Q: The target is a DUF3846 domain-containing protein from Rhodococcus: MGNMMKAYVIHSNGQIEALDLADGATEALHLAVSEDIDEIPFTSDARFLVDPWAKFKALNPNTVANEIYRALGPDLVEGDYMAGAVAIVGISDTGLWTDVPSWVEMVLAVPDPSLE

The starting minibinder is: PTEDERLLEAYLAQAEATLRQLHRENLPQIMRGKGIETEEEADRVFEVRLQELLAALGPVYMDNLRRARQ

Backbone model:
Amino acid sequence: MGNMMKAYVIHSNGQIEALDLADGATEALHLAVSEDIDEIPFTSDARFLVDPWAKFKALNPNTVANEIYRALGPDLVEGDYMAGAVAIVGISDTGLWTDVPSWVEMVLAVPDPSLE
Amino acid sequence: PTEDERLLEAYLAQAEATLRQLHRENLPQIMRGKGIETEEEADRVFEVRLQELLAALGPVYMDNLRRARQ
């Protein structure tokens, strides 16, 4: 039985999208972010996935992704920022993408759909 | 206050507590990644970034809450 890997996509308009990636398939990440993806170091247990060409495509800056990154991650190159859709994934000790850490849900503004 | 205001306040408190815990747990790595030499400076930088992040997250949470109820 394959495992579902959970990831989150932060859209530049603030919308948060949860992705369930069956059997290690990453096609949904490429569709949500970009065909070409850069993995950006972040914390010990998570990485950001960005479109390296987003600024050349004139995509809007991703305010939420940039603020999370600035709070906890390493410094970006001077004047740099992330634009377009940005994903967060978990990372294993061996450098493989894994389930996003549970703290990501607690920080991202994703209310429980059952809140009624 | 309204129910949505209570939910927002609870969410922001949880996000803040979580972010502060992550900062404490990852402080050496954060200092190396940001090139900061003292914990005092790292804490000061983090506090500024935390307030900016919480200000950005509040409106996003409210938009997502409204979207979830539609």
């Amino acid at each position: 039985m394959g495992n579902m890997m959970k990831a989150y996509v932060i859209h530049s308009n603030g919308q948060i999208e949860a992705l369930d990636l069956a059997d290690g398939a990453t096609e949904a990440l490429h569709l949500a972010v970009s065909e070409d993806i850069d993995e950006i170091p972040f914390t010990s247990d998570a990485r950001f996935l960005v479109d390296p060409w987003a600024k050349f495509k004139a995509l809007n800056p991703n305010t939420v992704a940039n603020e999370i990154y600035r709070a906890l991650g390493p410094d970006l190159v001077e004047g740099d920022y992330m634009a377009g859709a940005v994903a967060i994934v978990g990372i294993s000790d061996t450098g493989l993408w894994t389930d996003v850490p549970s703290w990501v849900e607690m920080v991202l503004a994703v209310p429980d759909p059952s809140l009624e | 206050p309204t129910e949505d205001e209570r939910l927002l306040e609870a969410y922001l408190a949880q996000a803040e507590a979580t972010l502060r815990q992550l900062h404490r747990e990852n402080l050496p790595q954060i200092m190396r990644g940001k090139g900061i030499e003292t914990e005092e400076e790292a804490d000061r930088v983090f506090e500024v970034r935390l307030q900016e992040l919480l200000a950005a997250l509040g409106p996003v949470y409210m938009d997502n809450l409204r979207r979830a109820r539609q």

A: All structures and binding changes here are computed predictions, with no measurement to confirm them.

Q: The first round is K34E. Binder K34, in helix 1, hydrogen-bonds to the backbone of target R70 and G73 and rests against D75. Would the replacement be worth keeping?

A: No, predicted binding declines sharply. Both bonds vanish, as does binder G33's bond to target D75, though binder R49 gains one to R70. E34 puts a negative charge beside D75, so repulsion probably compounds the loss.

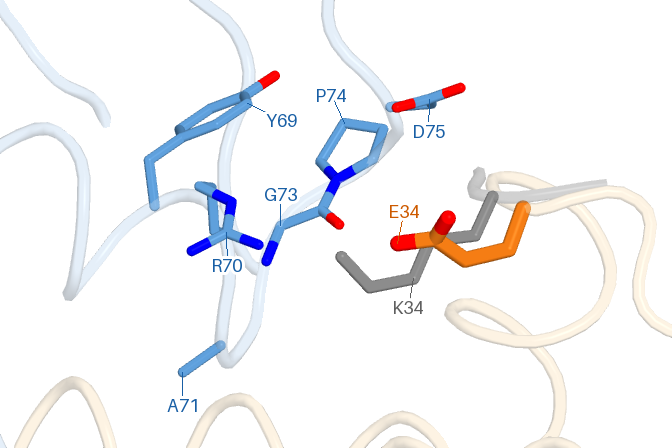
K34E, with the old side chain gray, the new one orange, and target R70, G73, D75 and their neighbours blue. The close-ups each come from a single predicted structure, whose polar contacts are dashed; the description keeps to bonds found in a majority of the models.

Q: Binder G33 shares a backbone hydrogen bond with target D75. Before I order G33V, does it hurt binding?

A: Yes, modelled binding suffers badly. Valine meets target P74, but the D75 bond is gone. Glycine may allow a close approach or backbone shape that valine cannot.

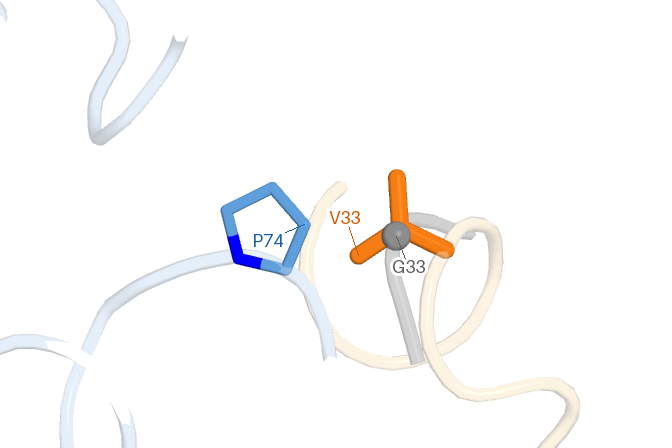
G33V beside target P74.

Q: In what direction, if any, would G33F move binding, replacing that same glycine?

A: Downward in the prediction, though less steeply than valine. The ring lies against target G73 and P74, again without the D75 bond, and binder L19 loses target L72. Since the larger residue costs less, backbone geometry may matter more than bulk.

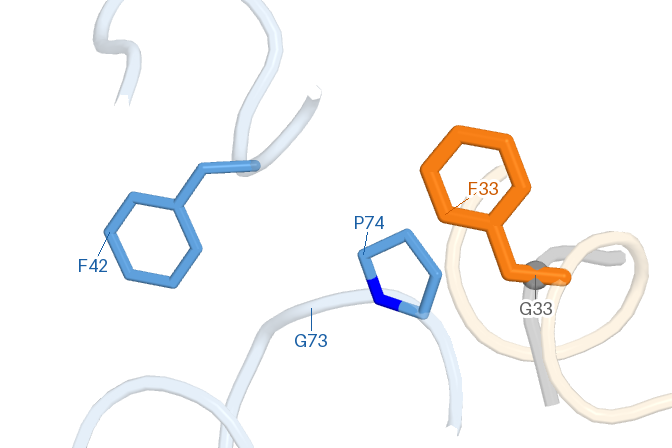
G33F with target F42, G73 and P74.

Q: Binder Q29, in helix 1, contacts target T43 and S44 and hydrogen-bonds to the S44 backbone. Is Q29D worth adopting?

A: Not especially; predicted binding barely changes. The shorter aspartate makes no lasting target contact, which suggests that glutamine's contacts contribute little.

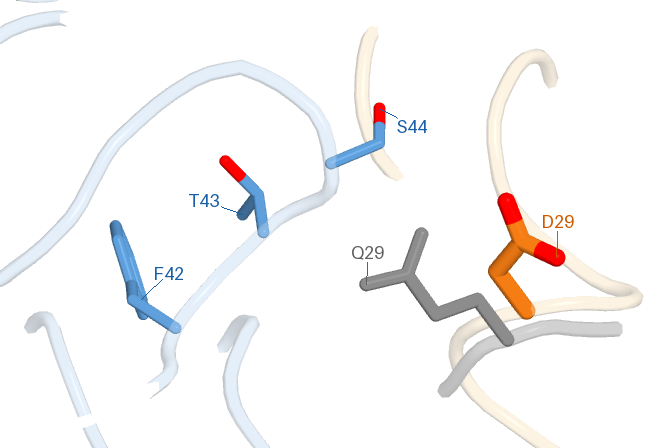
Q29D near target F42, T43 and S44.

Q: Would Q29E hurt, keeping glutamine's length but giving up the amide at target S44?

A: No, it is expected to be essentially neutral. Glutamate only grazes S44, so the hydrogen bond again looks dispensable.

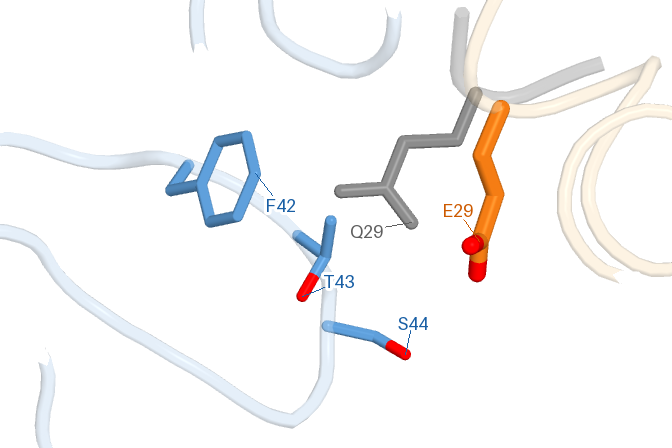
Q29E near target F42, T43 and S44.

Q: Binder A15, in helix 1, just brushes target M106 and V107. Which way would A15L move binding?

A: Far downward, as computed. Leucine reaches V107, as does binder L57, but binder Y11, T18 and L19 all lose their packing there. The added bulk probably wedges its neighbours away.

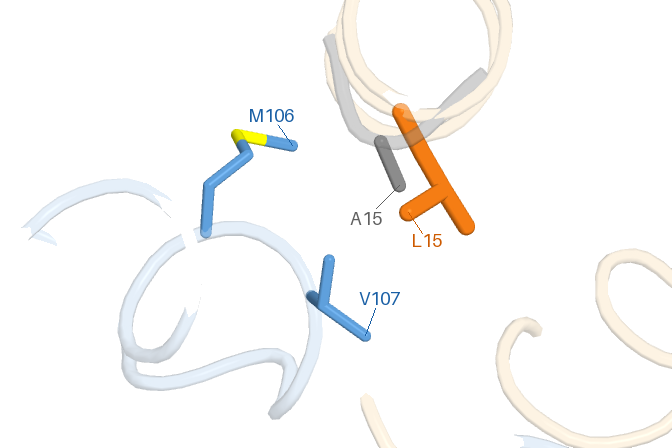
A15L facing target M106 and V107.

Q: One helical turn along, binder T18 sits against target W103 and V107. Would T18V be worth keeping?

A: Not especially; modelled binding hardly moves. Valine retains V107 and trades W103 for M106. The two side chains are similar in shape, and the hydroxyl seems unnecessary.

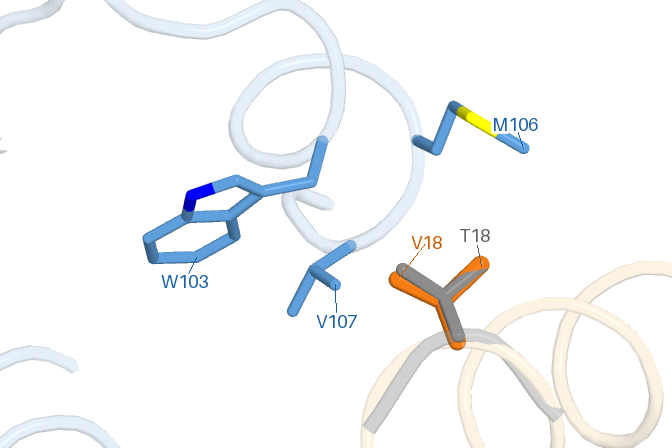
T18V with target W103, M106 and V107.

Q: Back at binder Q29, which touches target T43 and S44, does Q29L do any harm?

A: No, the prediction is about neutral. Leucine leans on S44 without a hydrogen bond, while binder L7 picks up target L115 and binder T18 picks up M106. This position appears to tolerate both acidic and nonpolar residues.

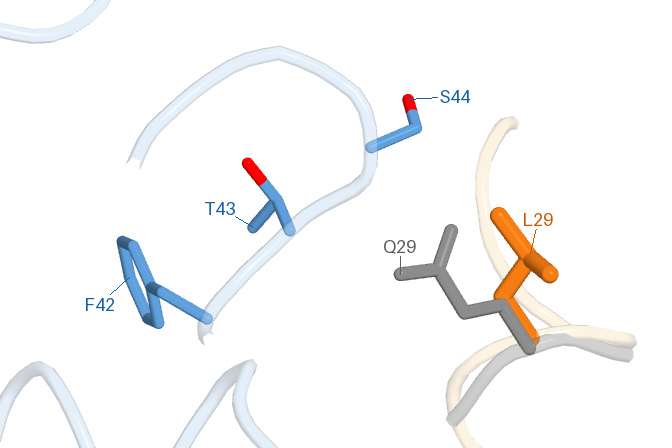
Q29L near target F42, T43 and S44.

Q: Binder L19, in helix 1, nestles against target L72 and V107. Where would L19R take binding?

A: Steeply downward in the model. No reliable bound arrangement emerges, so arginine's contacts cannot be described. A charge is probably poorly tolerated between those two hydrophobic residues.

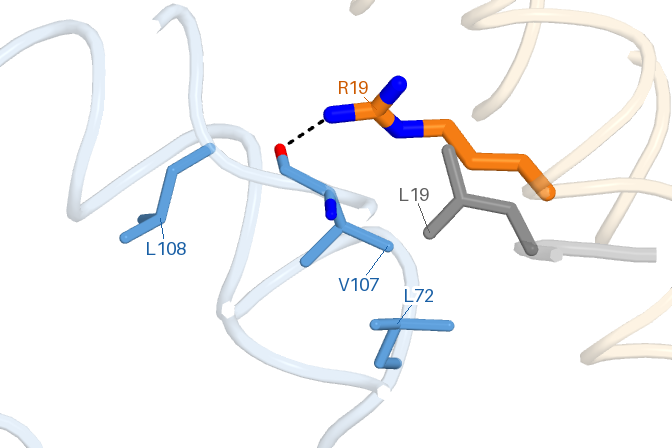
L19R with target L72, V107 and L108.

Q: In helix 2, binder N64 hydrogen-bonds to the backbone of target A109 and touches P111. Is N64D worth adopting?

A: Not particularly; computed binding stays about level. Aspartate keeps P111 but lacks asparagine's donor group, and the lost bond apparently matters little.

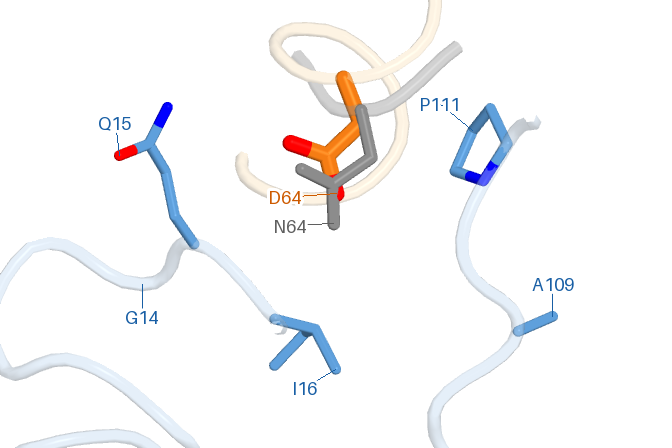
N64D with target A109, P111 and the strand from G14 to I16.

Q: Binder R67, in the same helix, only skims target Q15. Before R67L goes on the order sheet, does it hurt?

A: No, it is predicted to be essentially neutral. Leucine settles against Q15 and binder T18 reaches target M106, while binder N64 loses its bond to A109. These may all be minor contacts. The starting design is still the current lead.

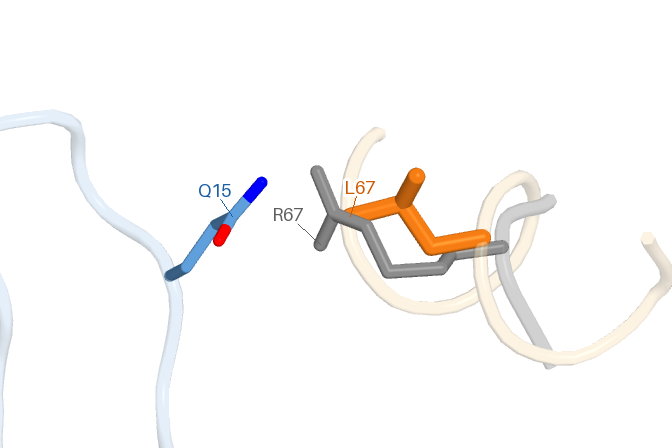
R67L beside target Q15.

Q: Binder L53, in helix 2, presses against target E67 and I68. In what direction would L53A move binding?

A: Upward, by prediction, and this variant becomes the current lead. Alanine keeps only E67, but binder A56 now meets target E67, V60 meets V64, and T18 meets M106. Removing bulk probably lets helix 2 sit better against the target's helix.

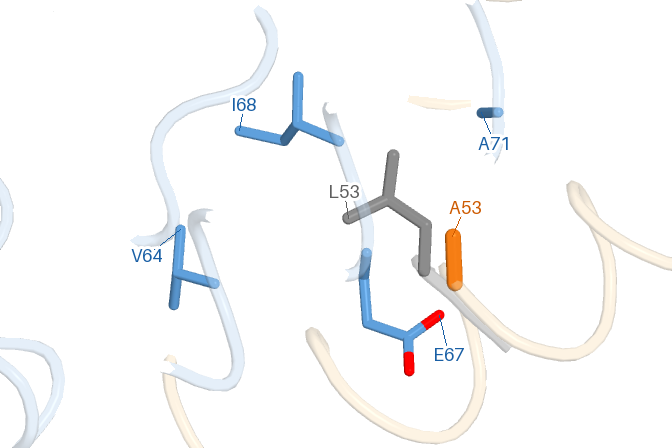
L53A facing target V64, E67, I68 and A71.

Q: Binder L22, in helix 1, contacts target L72 and W103. With L53A in place, would L22V be worth keeping?

A: Yes, modelled binding improves, so the current lead now carries both replacements. Valine holds the same two partners. Binder T18 gains target W103, A56 gains V64 and L57 gains V107, although Y11 loses its bond to V107 and its packing against V107 and L108. The shorter side chain may let both helices settle more snugly.

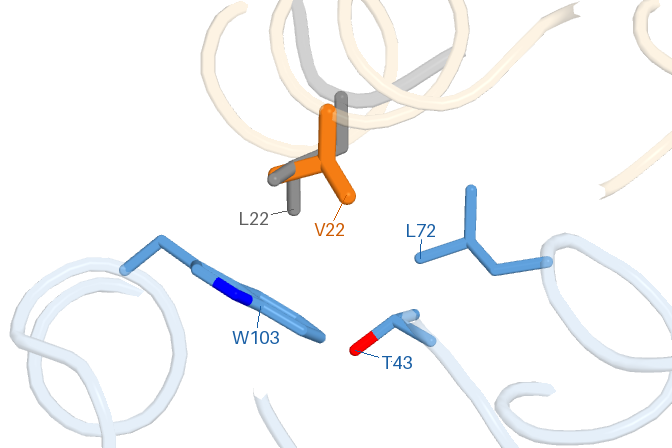
L22V with target T43, L72 and W103.

Q: In the current lead, binder Y61 of helix 2 hydrogen-bonds to the backbone of target V107 and touches V110. Does Y61F hurt?

A: No, it computes as about neutral, and the lead keeps tyrosine. Phenylalanine lies against target A109, and binder A56 and L57 lose target V64 and V107, respectively. Binder Y11 regains its bond to V107, which may compensate for the missing hydroxyl.

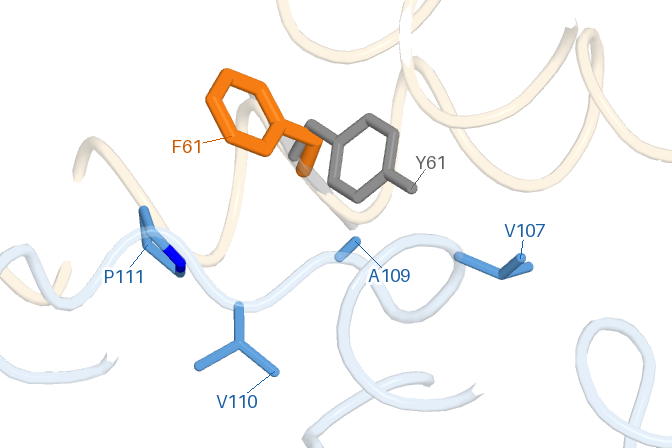
Y61F with target V107, A109, V110 and P111.

Q: Binder A15 now makes only glancing contact with target V107. Which way, if any, would A15V move binding?

A: Predicted binding stays put, so alanine remains. Valine contacts M106 and V107, while binder T18 and L19 lose V107 and binder Q14 loses its bond to M106. Binder Y11 gains packing and a bond at V107, perhaps offsetting the crowding. Valine may be easier to fit than leucine, though that round used a different lead.

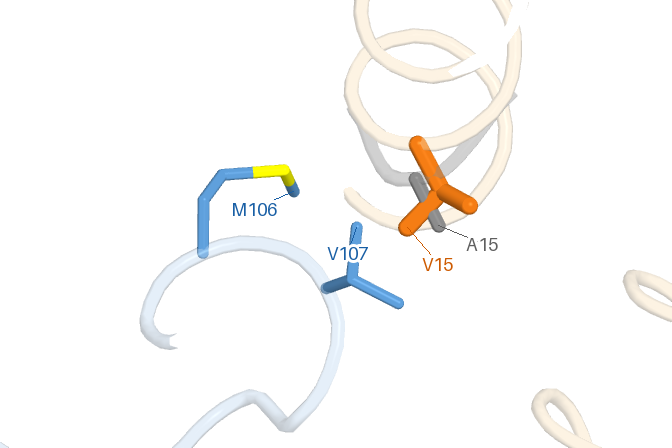
A15V facing target M106 and V107.

Q: Binder L57, in helix 2, rests on target V107. Would L57Y be worth keeping?

A: No, expected binding falls heavily. Tyrosine touches target V64, E67, I68 and V107 and hydrogen-bonds to the I68 backbone, and binder Y11 recovers its V107 bond. However, binder A56 loses V64 and E67, and Y61 loses its bond to V107. The large ring plausibly props helix 2 out of position.

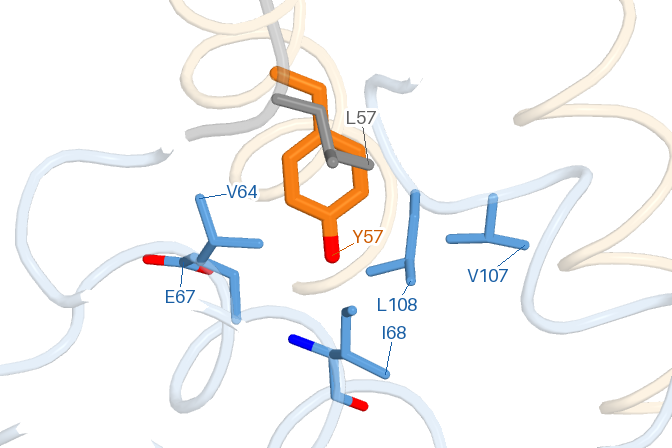
L57Y among target V64, E67, I68, V107 and L108.

Q: Which design ranks best overall?

A: L53A/L22V, predicted to bind far better than the start, with a confidently modelled interface: PTEDERLLEAYLAQAEATLRQVHRENLPQIMRGKGIETEEEADRVFEVRLQEALAALGPVYMDNLRRARQ

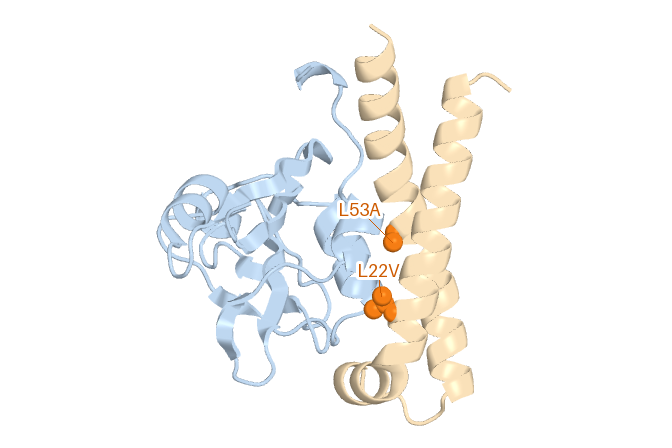
The whole complex, with the target pale blue, the binder pale orange and the L53A/L22V side chains as orange spheres.

Q: What does this target want from a binder?

A: The predictions favor compact, largely nonpolar packing. Helix 1 covers target L72, W103 and V107, with leucine at 19, valine preferred to leucine at 22, and threonine or valine at 18. Helix 2 meets target V64, E67 and V107 through A53, A56 and L57. They also favor binder G33 and K34, which hydrogen-bond to the target backbone at R70, G73 and D75. Binder positions 29, 61, 64 and 67 tolerate the replacements tried.

They argue against arginine at 19, an acid at 34, valine or phenylalanine at 33, leucine at 15 and tyrosine at 57. On this surface, a side chain that leaves its neighbours room to pack tends to fare better in the models than one that adds contacts at their expense.